# Nanobody replacements against UPF0235 protein JCM17844_12950

The surface covered by the binder comprised a loop near the target's N terminus, a helix near its C terminus and the tail after that helix. The target was UPF0235 protein JCM17844_12950 from Alphaproteobacteria, and the binder was a nanobody, numbered sequentially along its chain. Every structure and every verdict on binding came from computation, not measurement.

Target sequence: MTASSPCFTAIEIFDRRPDGVRFSVKLTPKAASNMLDRVELDSDGAARLRVCVTVAPEKGKANKALIALLAKEFGLPKSTIHIQSGDTARLKTLHIDGDPDHLIDQLSRAMTRMSLGI

Starting nanobody: DVQLVESGGGLVQAGGSLGLSCAASGTISSRNIMGWYRQAPGKQREMVATSASIGIIVYADSAKGRFTISRDNAKNTVYLQMNSLKPEDTAVYYCNYESFTSRYESDDYWGQGTQVTVSS

Predicted complex (target, then binder):
């Protein structure tokens, strides 16, 4: 009988595309601060990044604040960040234009620096 | 200072399997990414798979579905299980350890490399 296994949760959050990278966020408007919170898994094991913005959930304002925060924290041009789906929903899929390998490396390093794991 | 000890390379027939391991010791950061890279003769070094201390894993397209990266945080050790090996997987495989000391600074360490040879 083997000894107990260490706890480890593997997270695959990035969807590689020929023209960029996609990942999911769950947006919380009217929060106390603008911040990237942490990665969470849904009941199917799919990962998403929880993001808080202070602005009201009025359409356009929360999405604009989300894009600005992601651009700032990940060091990306705002013009490369698009909401692929979920314009009016709290769960959104983002698409970032660029070389997918470079972007995944950049995002992984940033999320590790910010301790955004589960 | 971080020291990396790699093991597990060797010669295997196409369709076979090999497991690689890399143990990091020394001044270990709580925020790090460990990974496997490979370099075939005449080619540039390429990422195979990475595992961040926060749990995020990434695979190269060539590895997805065949290779599995895992880590043991208590031992600061990363593993690469390679299944369904092909001759084009023949390369020197390098362990990489990157620690993050600030928002903009990191320290980067490489293993000596271990040869993996897949015969047809």
């Amino acid at each position: 009988m083997t000894a107990s296994s260490p706890c480890f949760t593997a997270i695959e959050i990035f969807d590689r595309r020929p023209d960029g990278v996609r990942f999911s966020v769950k947006l919380t408007p009217k929060a106390a601060s603008n911040m990237l919170d942490r990665v969470e898994l849904d009941s199917d094991g799919a990962a998403r990044l929880r993001v808080c913005v202070t602005v009201a959930p009025e359409k356009g304002k929360a999405n604009k604040a989300l894009i600005a925060l992601l651009a700032k924290e990940f060091g990306l041009p705002k013009s490369t960040i698009h909401i692929q789906s979920g314009d009016t929903a709290r769960l959104k899929t983002l698409h970032i234009d660029g070389d997918p390998d470079h972007l995944i490396d950049q995002l992984s390093r940033a999320m590790t620096r910010m301790s955004l794991g589960i | 200072d971080v020291q990396l000890v790699e093991s597990g390379g060797g010669l295997v027939q196409a369709g076979g399997s090999l497991g690689l391991s890399c143990a990091a010791s020394g001044t270990i950061s709580s925020r790090n990414i460990m990974g496997w890279y490979r370099q075939a003769p005449g080619k540039q070094r390429e990422m195979v798979a990475t595992s961040a201390s926060i749990g995020i894993i990434v695979y190269a397209d060539s590895a997805k579905g065949r290779f599995t990266i895992s880590r043991d945080n208590a031992k600061n050790t990363v593993y690469l299980q390679m299944n369904s090996l092909k001759p084009e997987d023949t390369a020197v495989y390098y362990c990489n350890y990157e620690s993050f000391t600030s928002r903009y600074e990191s320290d980067d360490y490489w293993g000596q490399g271990t040869q993996v040879t897949v015969s047809s």

At the start, the binder's CDR2 ran along the target's loop, with G55 and I57 forming backbone hydrogen bonds to target I11. CDR1 and CDR3 met the helix around target R109, T112 and R113. Each trial began from the best design so far, and replacements were kept only where stated.

## Trial 1: I33N

Binder I33, in CDR1, rested against S108, R109 and T112 of the target helix. After I33N, the binder was predicted to show a large loss in affinity relative to the starting design. No reliable pose emerged. Asparagine is similar in size but polar, so this patch probably needed a hydrophobic cover.

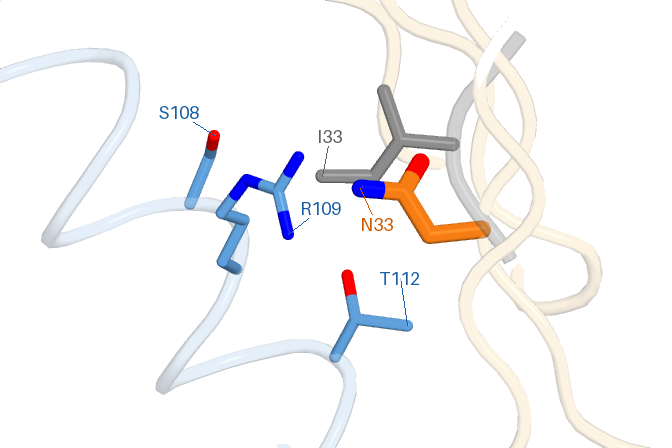
I33N beside target S108, R109 and T112, with the old side chain gray, the new one orange and target residues blue. The close-ups each come from a single predicted structure, whose polar contacts are dashed; only those that persist from model to model count as bonds in the text.

## Trial 2: F100R+Y104S

In the binder's CDR3, F100 lay against target R109, T112 and R113, while Y104 only grazed R113. The predicted result of F100R+Y104S was no net effect on binding. The binder adopted a different pose, with R100 against target L116 and I118 but near the like charge of R113, and S104 making no lasting contact. The new tail contacts may have offset the lost helix contacts.

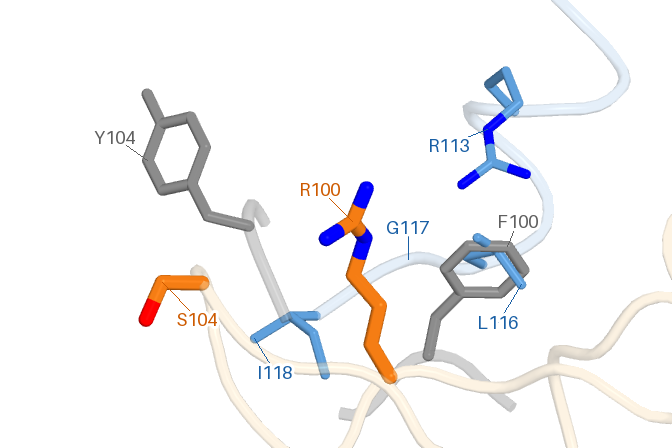
F100R+Y104S near target R113, L116, G117 and I118, with the old binder laid onto the new pose.

## Trial 3: A52L+V58N

In CDR2, binder A52 scarcely reached target T112, and V58 touched target F14 and I104. Computationally, the binder carrying A52L+V58N bound favorably compared with the best design so far, and both replacements were carried forward.

L52 now met target S108, while N58 kept the I104 contact and hydrogen-bonded to S108. Binder I56 gained target I13, although binder Y59 lost its backbone hydrogen bond to target R16. Fuller engagement of S108 plausibly helped, but the two contributions could not be separated.

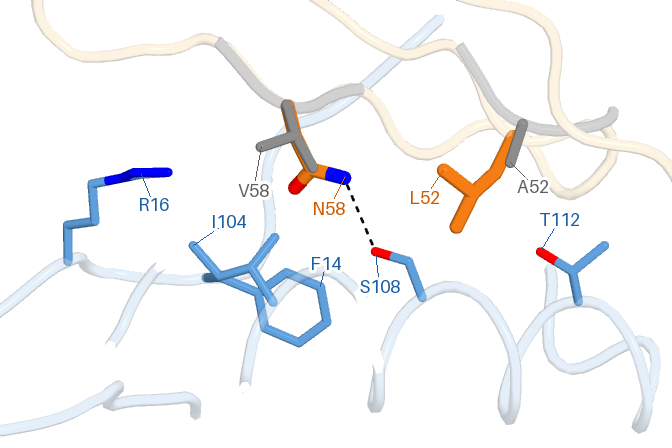
A52L+V58N with target F14, R16, I104, S108 and T112.

## Trial 4: I33T+I56R

Binder I33 covered target S108, R109 and T112, and I56, in CDR2, sat among target I11, I13 and M111. The I33T+I56R variant was expected to bind much less tightly than the best design so far. The model could not place it with confidence. Either the smaller, more polar threonine or a charge among hydrophobic residues could have been responsible.

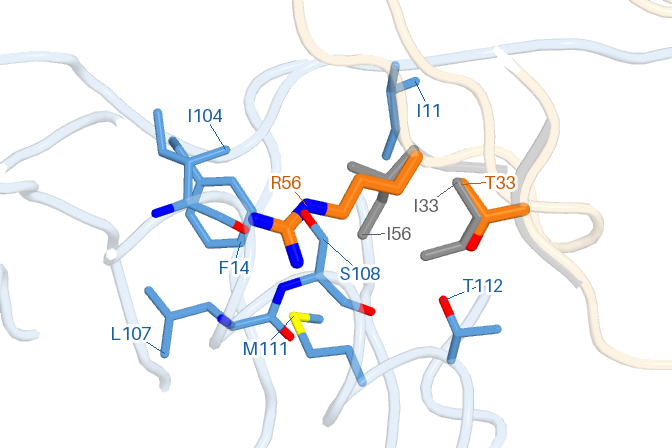
I33T+I56R laid onto the earlier pose, near target I11, F14, I104, S108, M111 and T112.

## Trial 5: G55Q+N58I

Binder G55 shared a backbone hydrogen bond with target I11, and N58 contacted target I104 and S108. After G55Q+N58I, predicted affinity fell far below that of the best design so far, and the pose was uncertain. Isoleucine cannot supply the side-chain hydrogen bond to S108, and glutamine may have disturbed the backbone pairing.

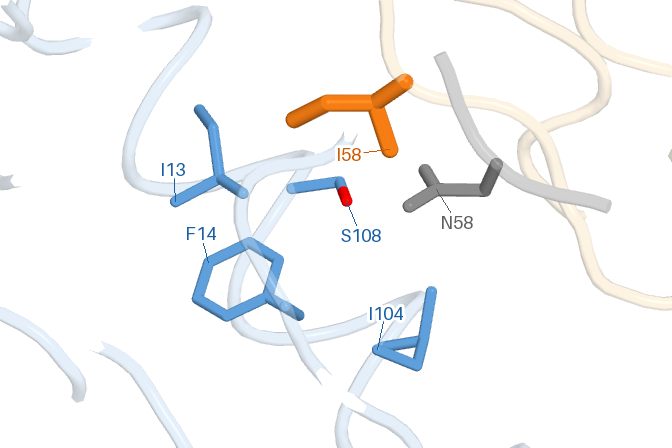
N58I with target I13, F14, I104 and S108.

## Trial 6: I56N

Binder I56 touched target I11, I13 and M111. Changing it by I56N brought a severe impairment of predicted binding, with no dependable pose. As the only replacement, it suggested that this hydrophobic cluster offered little to compensate for burying an amide.

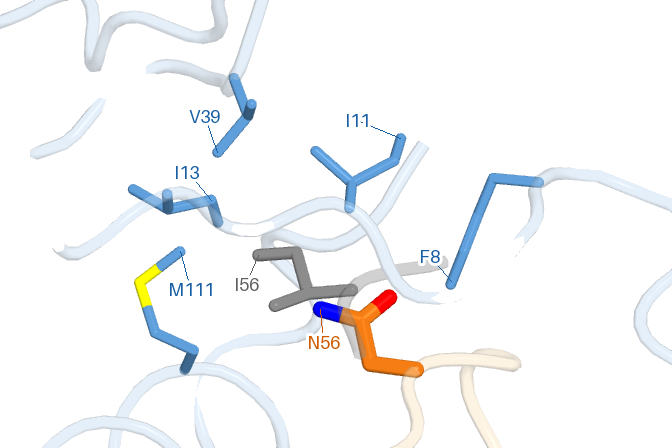
I56N among target F8, I11, I13, V39 and M111.

## Trial 7: G55Y+R103H

Binder G55 paired with target I11, and R103, in CDR3, had a backbone hydrogen bond with target R113. Computationally, G55Y+R103H compared very unfavorably with the best design so far. No convincing complex was found. A ring in place of glycine might have crowded the target's loop, though histidine could also have contributed.

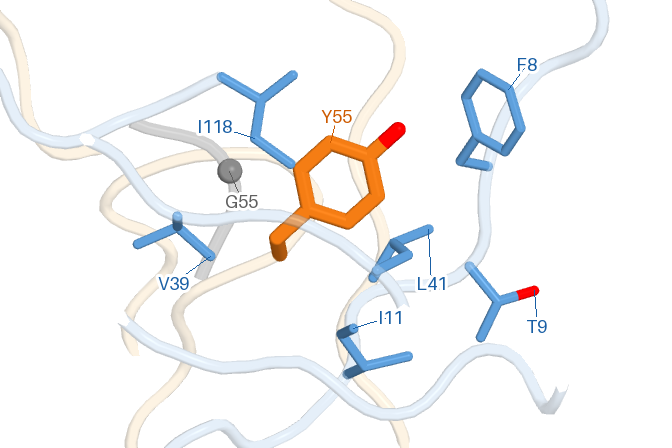
G55Y near target F8, T9, I11, V39, L41 and I118.

## Trial 8: G55S+S106T

Binder G55 bonded to the backbone of target I11, whereas S106, in CDR3, had no stable contact. The G55S+S106T variant was predicted to bind far more weakly than the best design so far. Its placement was unresolved. Because S106T was conservative and removed no contact, suspicion fell on G55S: glycine allows backbone angles that even serine disfavors.

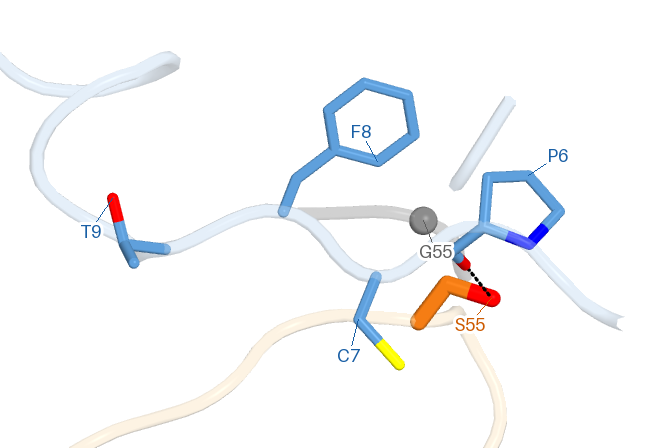
G55S near target P6, C7, F8 and T9.

## Trial 9: R31L+S102R

Binder R31, in CDR1, leaned on target R113 and hydrogen-bonded to its backbone, while S102, in CDR3, only brushed that residue. After R31L+S102R, the binder showed a large loss in computed affinity, without a trustworthy pose. Leucine has no side-chain hydrogen-bond donor, and the new arginine may have repelled R113.

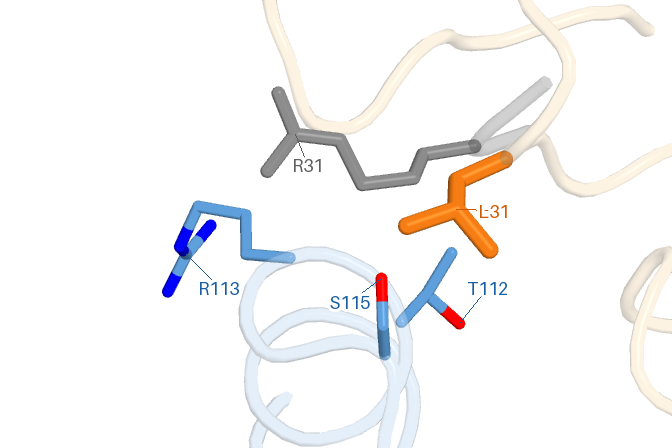
R31L laid onto the earlier pose, beside target T112, R113 and S115.

## Trial 10: G55T+E98S

Binder G55 paired with target I11, and E98, in CDR3, formed a salt bridge with target R109. What followed from G55T+E98S was impairment of predicted binding.

The pose shifted, T55 held no consistent contact, and S98 hydrogen-bonded to R109. Binder I33 lost target S108, and binder I54 lost M111 and T112. New hydrogen bonds, from binder R31 to the target T112 backbone and from binder Y37 to target D105, apparently did not make up for the lost packing, backbone bond and salt bridge.

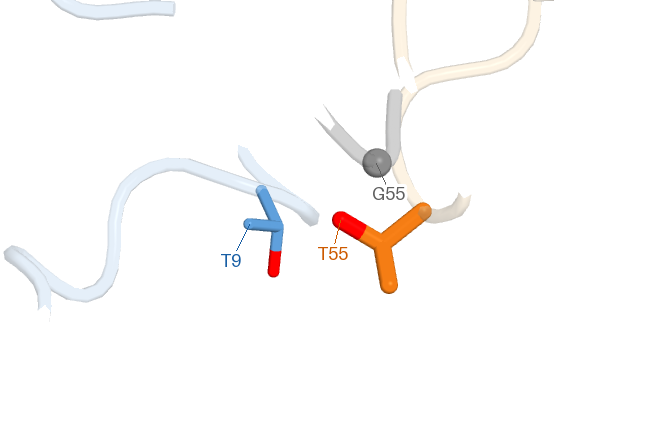
G55T near target T9, with the old binder laid onto the new pose.

## Trial 11: F100E

The ring of binder F100 spanned target R109, T112 and R113. Computationally, the binder carrying F100E bound far worse than the best design so far. It had no well-defined pose. Although an acid might seem suited to two arginines, their long side chains also offer packing surface, which glutamate probably covered poorly.

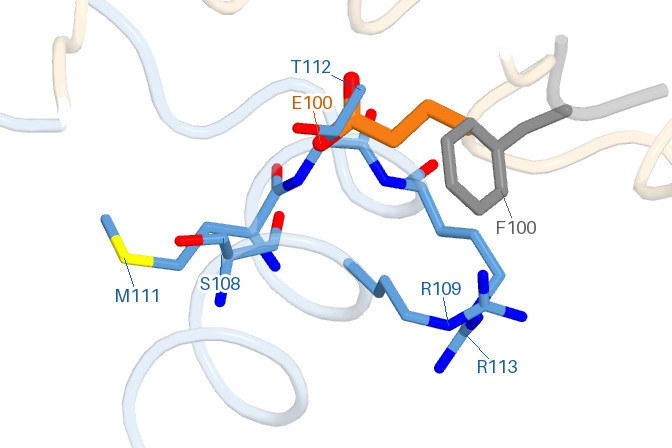
F100E laid onto the earlier pose, with target S108, R109, M111, T112 and R113.

## Trial 12: F100V

This trial again replaced binder F100, the contact for target R109, T112 and R113. The F100V variant was expected to bind much less tightly than the best design so far.

V100 reached only R113. Binder Y37 gained hydrogen bonds to target D105 and R109, but binder R31 lost its bond to R113, I33 lost S108 and I54 lost S115. Hydrophobicity alone seemed insufficient here without reach.

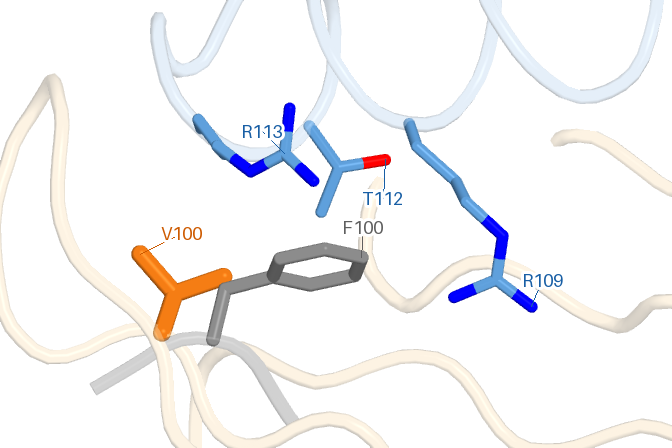
F100V with target R109, T112 and R113.

## Trial 13: D108N

Binder D108, in CDR3, had no persistent contact with the target. After D108N, the binder showed a predicted gain in affinity over the best design so far, and the replacement was carried forward.

N108 also stayed clear of the target. Binder I56 exchanged target M111 for V39, and binder Y59 regained its backbone hydrogen bond to target R16. Removing a charge may have acted indirectly, but no direct contact explained the gain.

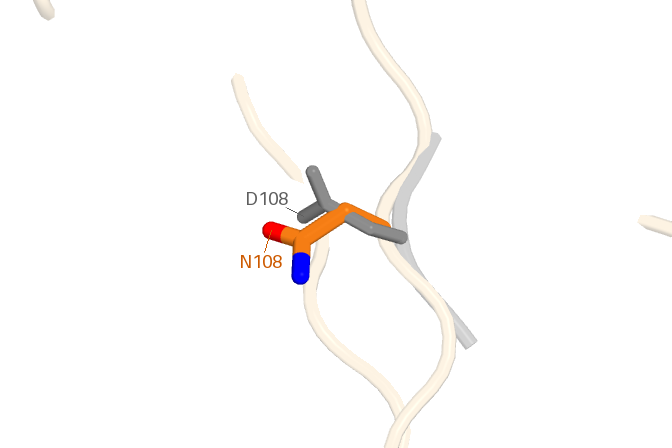
D108N, with no target residue close enough to be drawn.

## Trial 14: L52N

Binder L52 rested against target S108. The L52N replacement led to a major impairment of modelled binding and left the pose in doubt. Since alanine and leucine had both supported a complex, the polar amide was a likelier problem than size.

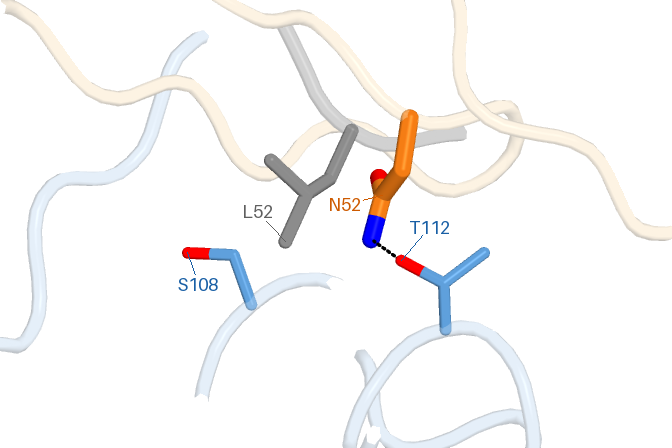
L52N beside target S108 and T112.

## Trial 15: Y59G

Binder Y59, in CDR2, lay against target E12 and had a backbone hydrogen bond with R16. Computationally, Y59G bound very unfavorably compared with the best design so far.

G59 kept neither contact. Binder I57 lost its contact with E12, binder K64 its salt bridge to E12, and binder I33 its contact with target S108. The tyrosine had probably helped organize this edge of the interface.

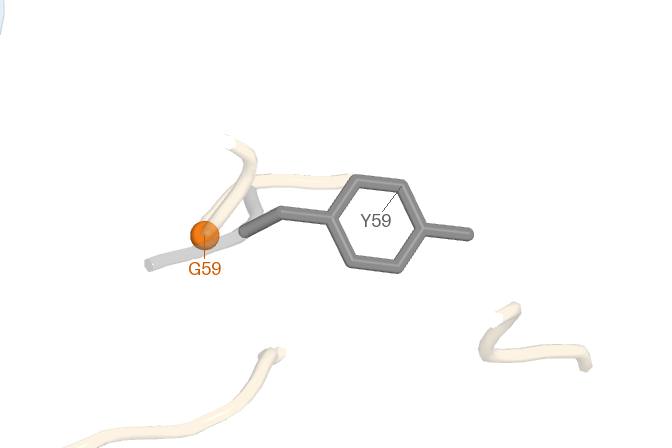
Y59G with the old binder laid onto the new pose and no target residue close enough to be drawn.

## Trial 16: I56P

Binder I56 now nestled among target I11, I13 and V39. The I56P variant was predicted to bind far less tightly than the best design so far. No credible pose was obtained. Though nonpolar, proline is shorter and restricts the backbone, which may have strained the neighboring hydrogen bonds to I11.

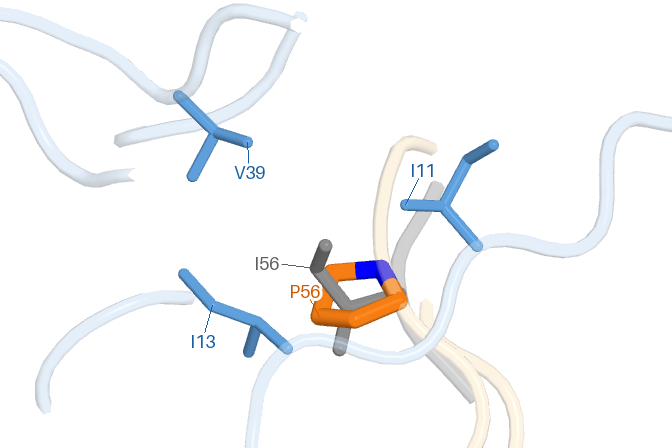
I56P laid onto the earlier pose, with target I11, I13 and V39.

## Trial 17: I56D+S102G

Binder I56 contacted target I11, I13 and V39, and S102 made only glancing contact with target R113. After I56D+S102G, computed affinity dropped sharply relative to the best design so far, and the binder could not be positioned reliably. A buried carboxylate was the likelier cause, given the other results at position 56, although S102G was not tested alone.

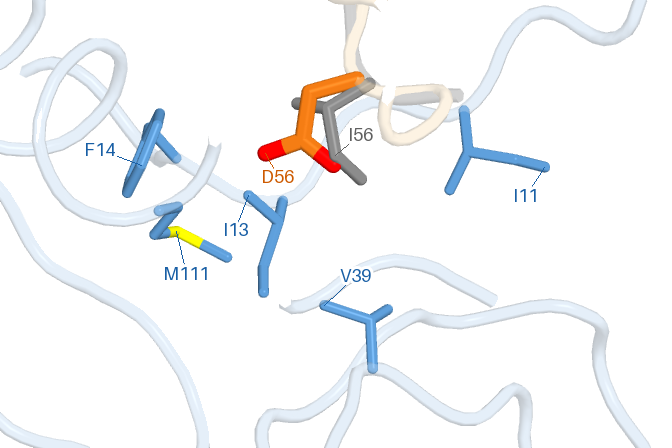
I56D laid onto the earlier pose, among target I11, I13, F14, V39 and M111.

## The final design

The best design overall came from trial 13 and carried A52L+V58N+D108N. It was predicted to bind far better than the start, with a confidently modelled interface.

Final nanobody: DVQLVESGGGLVQAGGSLGLSCAASGTISSRNIMGWYRQAPGKQREMVATSLSIGIINYADSAKGRFTISRDNAKNTVYLQMNSLKPEDTAVYYCNYESFTSRYESDNYWGQGTQVTVSS

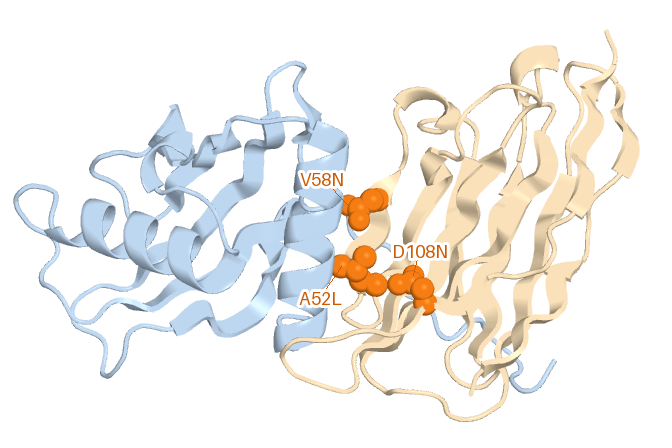
The final complex, with the target pale blue, the binder pale orange and the side chains that differ from the start as orange spheres.

## What this target wants from a binder

At the target's loop, the predictions favored backbone pairing of binder G55 and I57 with I11, isoleucine at binder 56 against I11, I13 and V39, and tyrosine at binder 59 beside E12. In the final model, binder D61 and K64 added salt bridges to target R16 and E12.

Along the target's helix, they favored nonpolar side chains at binder 33 and 52 and a broad ring at 100. Binder N58, E98 and R31 supplied polar contacts to target S108, R109 and R113, though none was tested alone. Away from the contacts, asparagine was preferred to aspartate at binder 108.

The predictions disfavored polar residues at binder 33, 52 and 56, proline at 56, glycine at 59, and valine or glutamate at 100, where arginine broke even only alongside Y104S and in another pose. Every variant that replaced binder G55 also fared worse, although each carried a second replacement.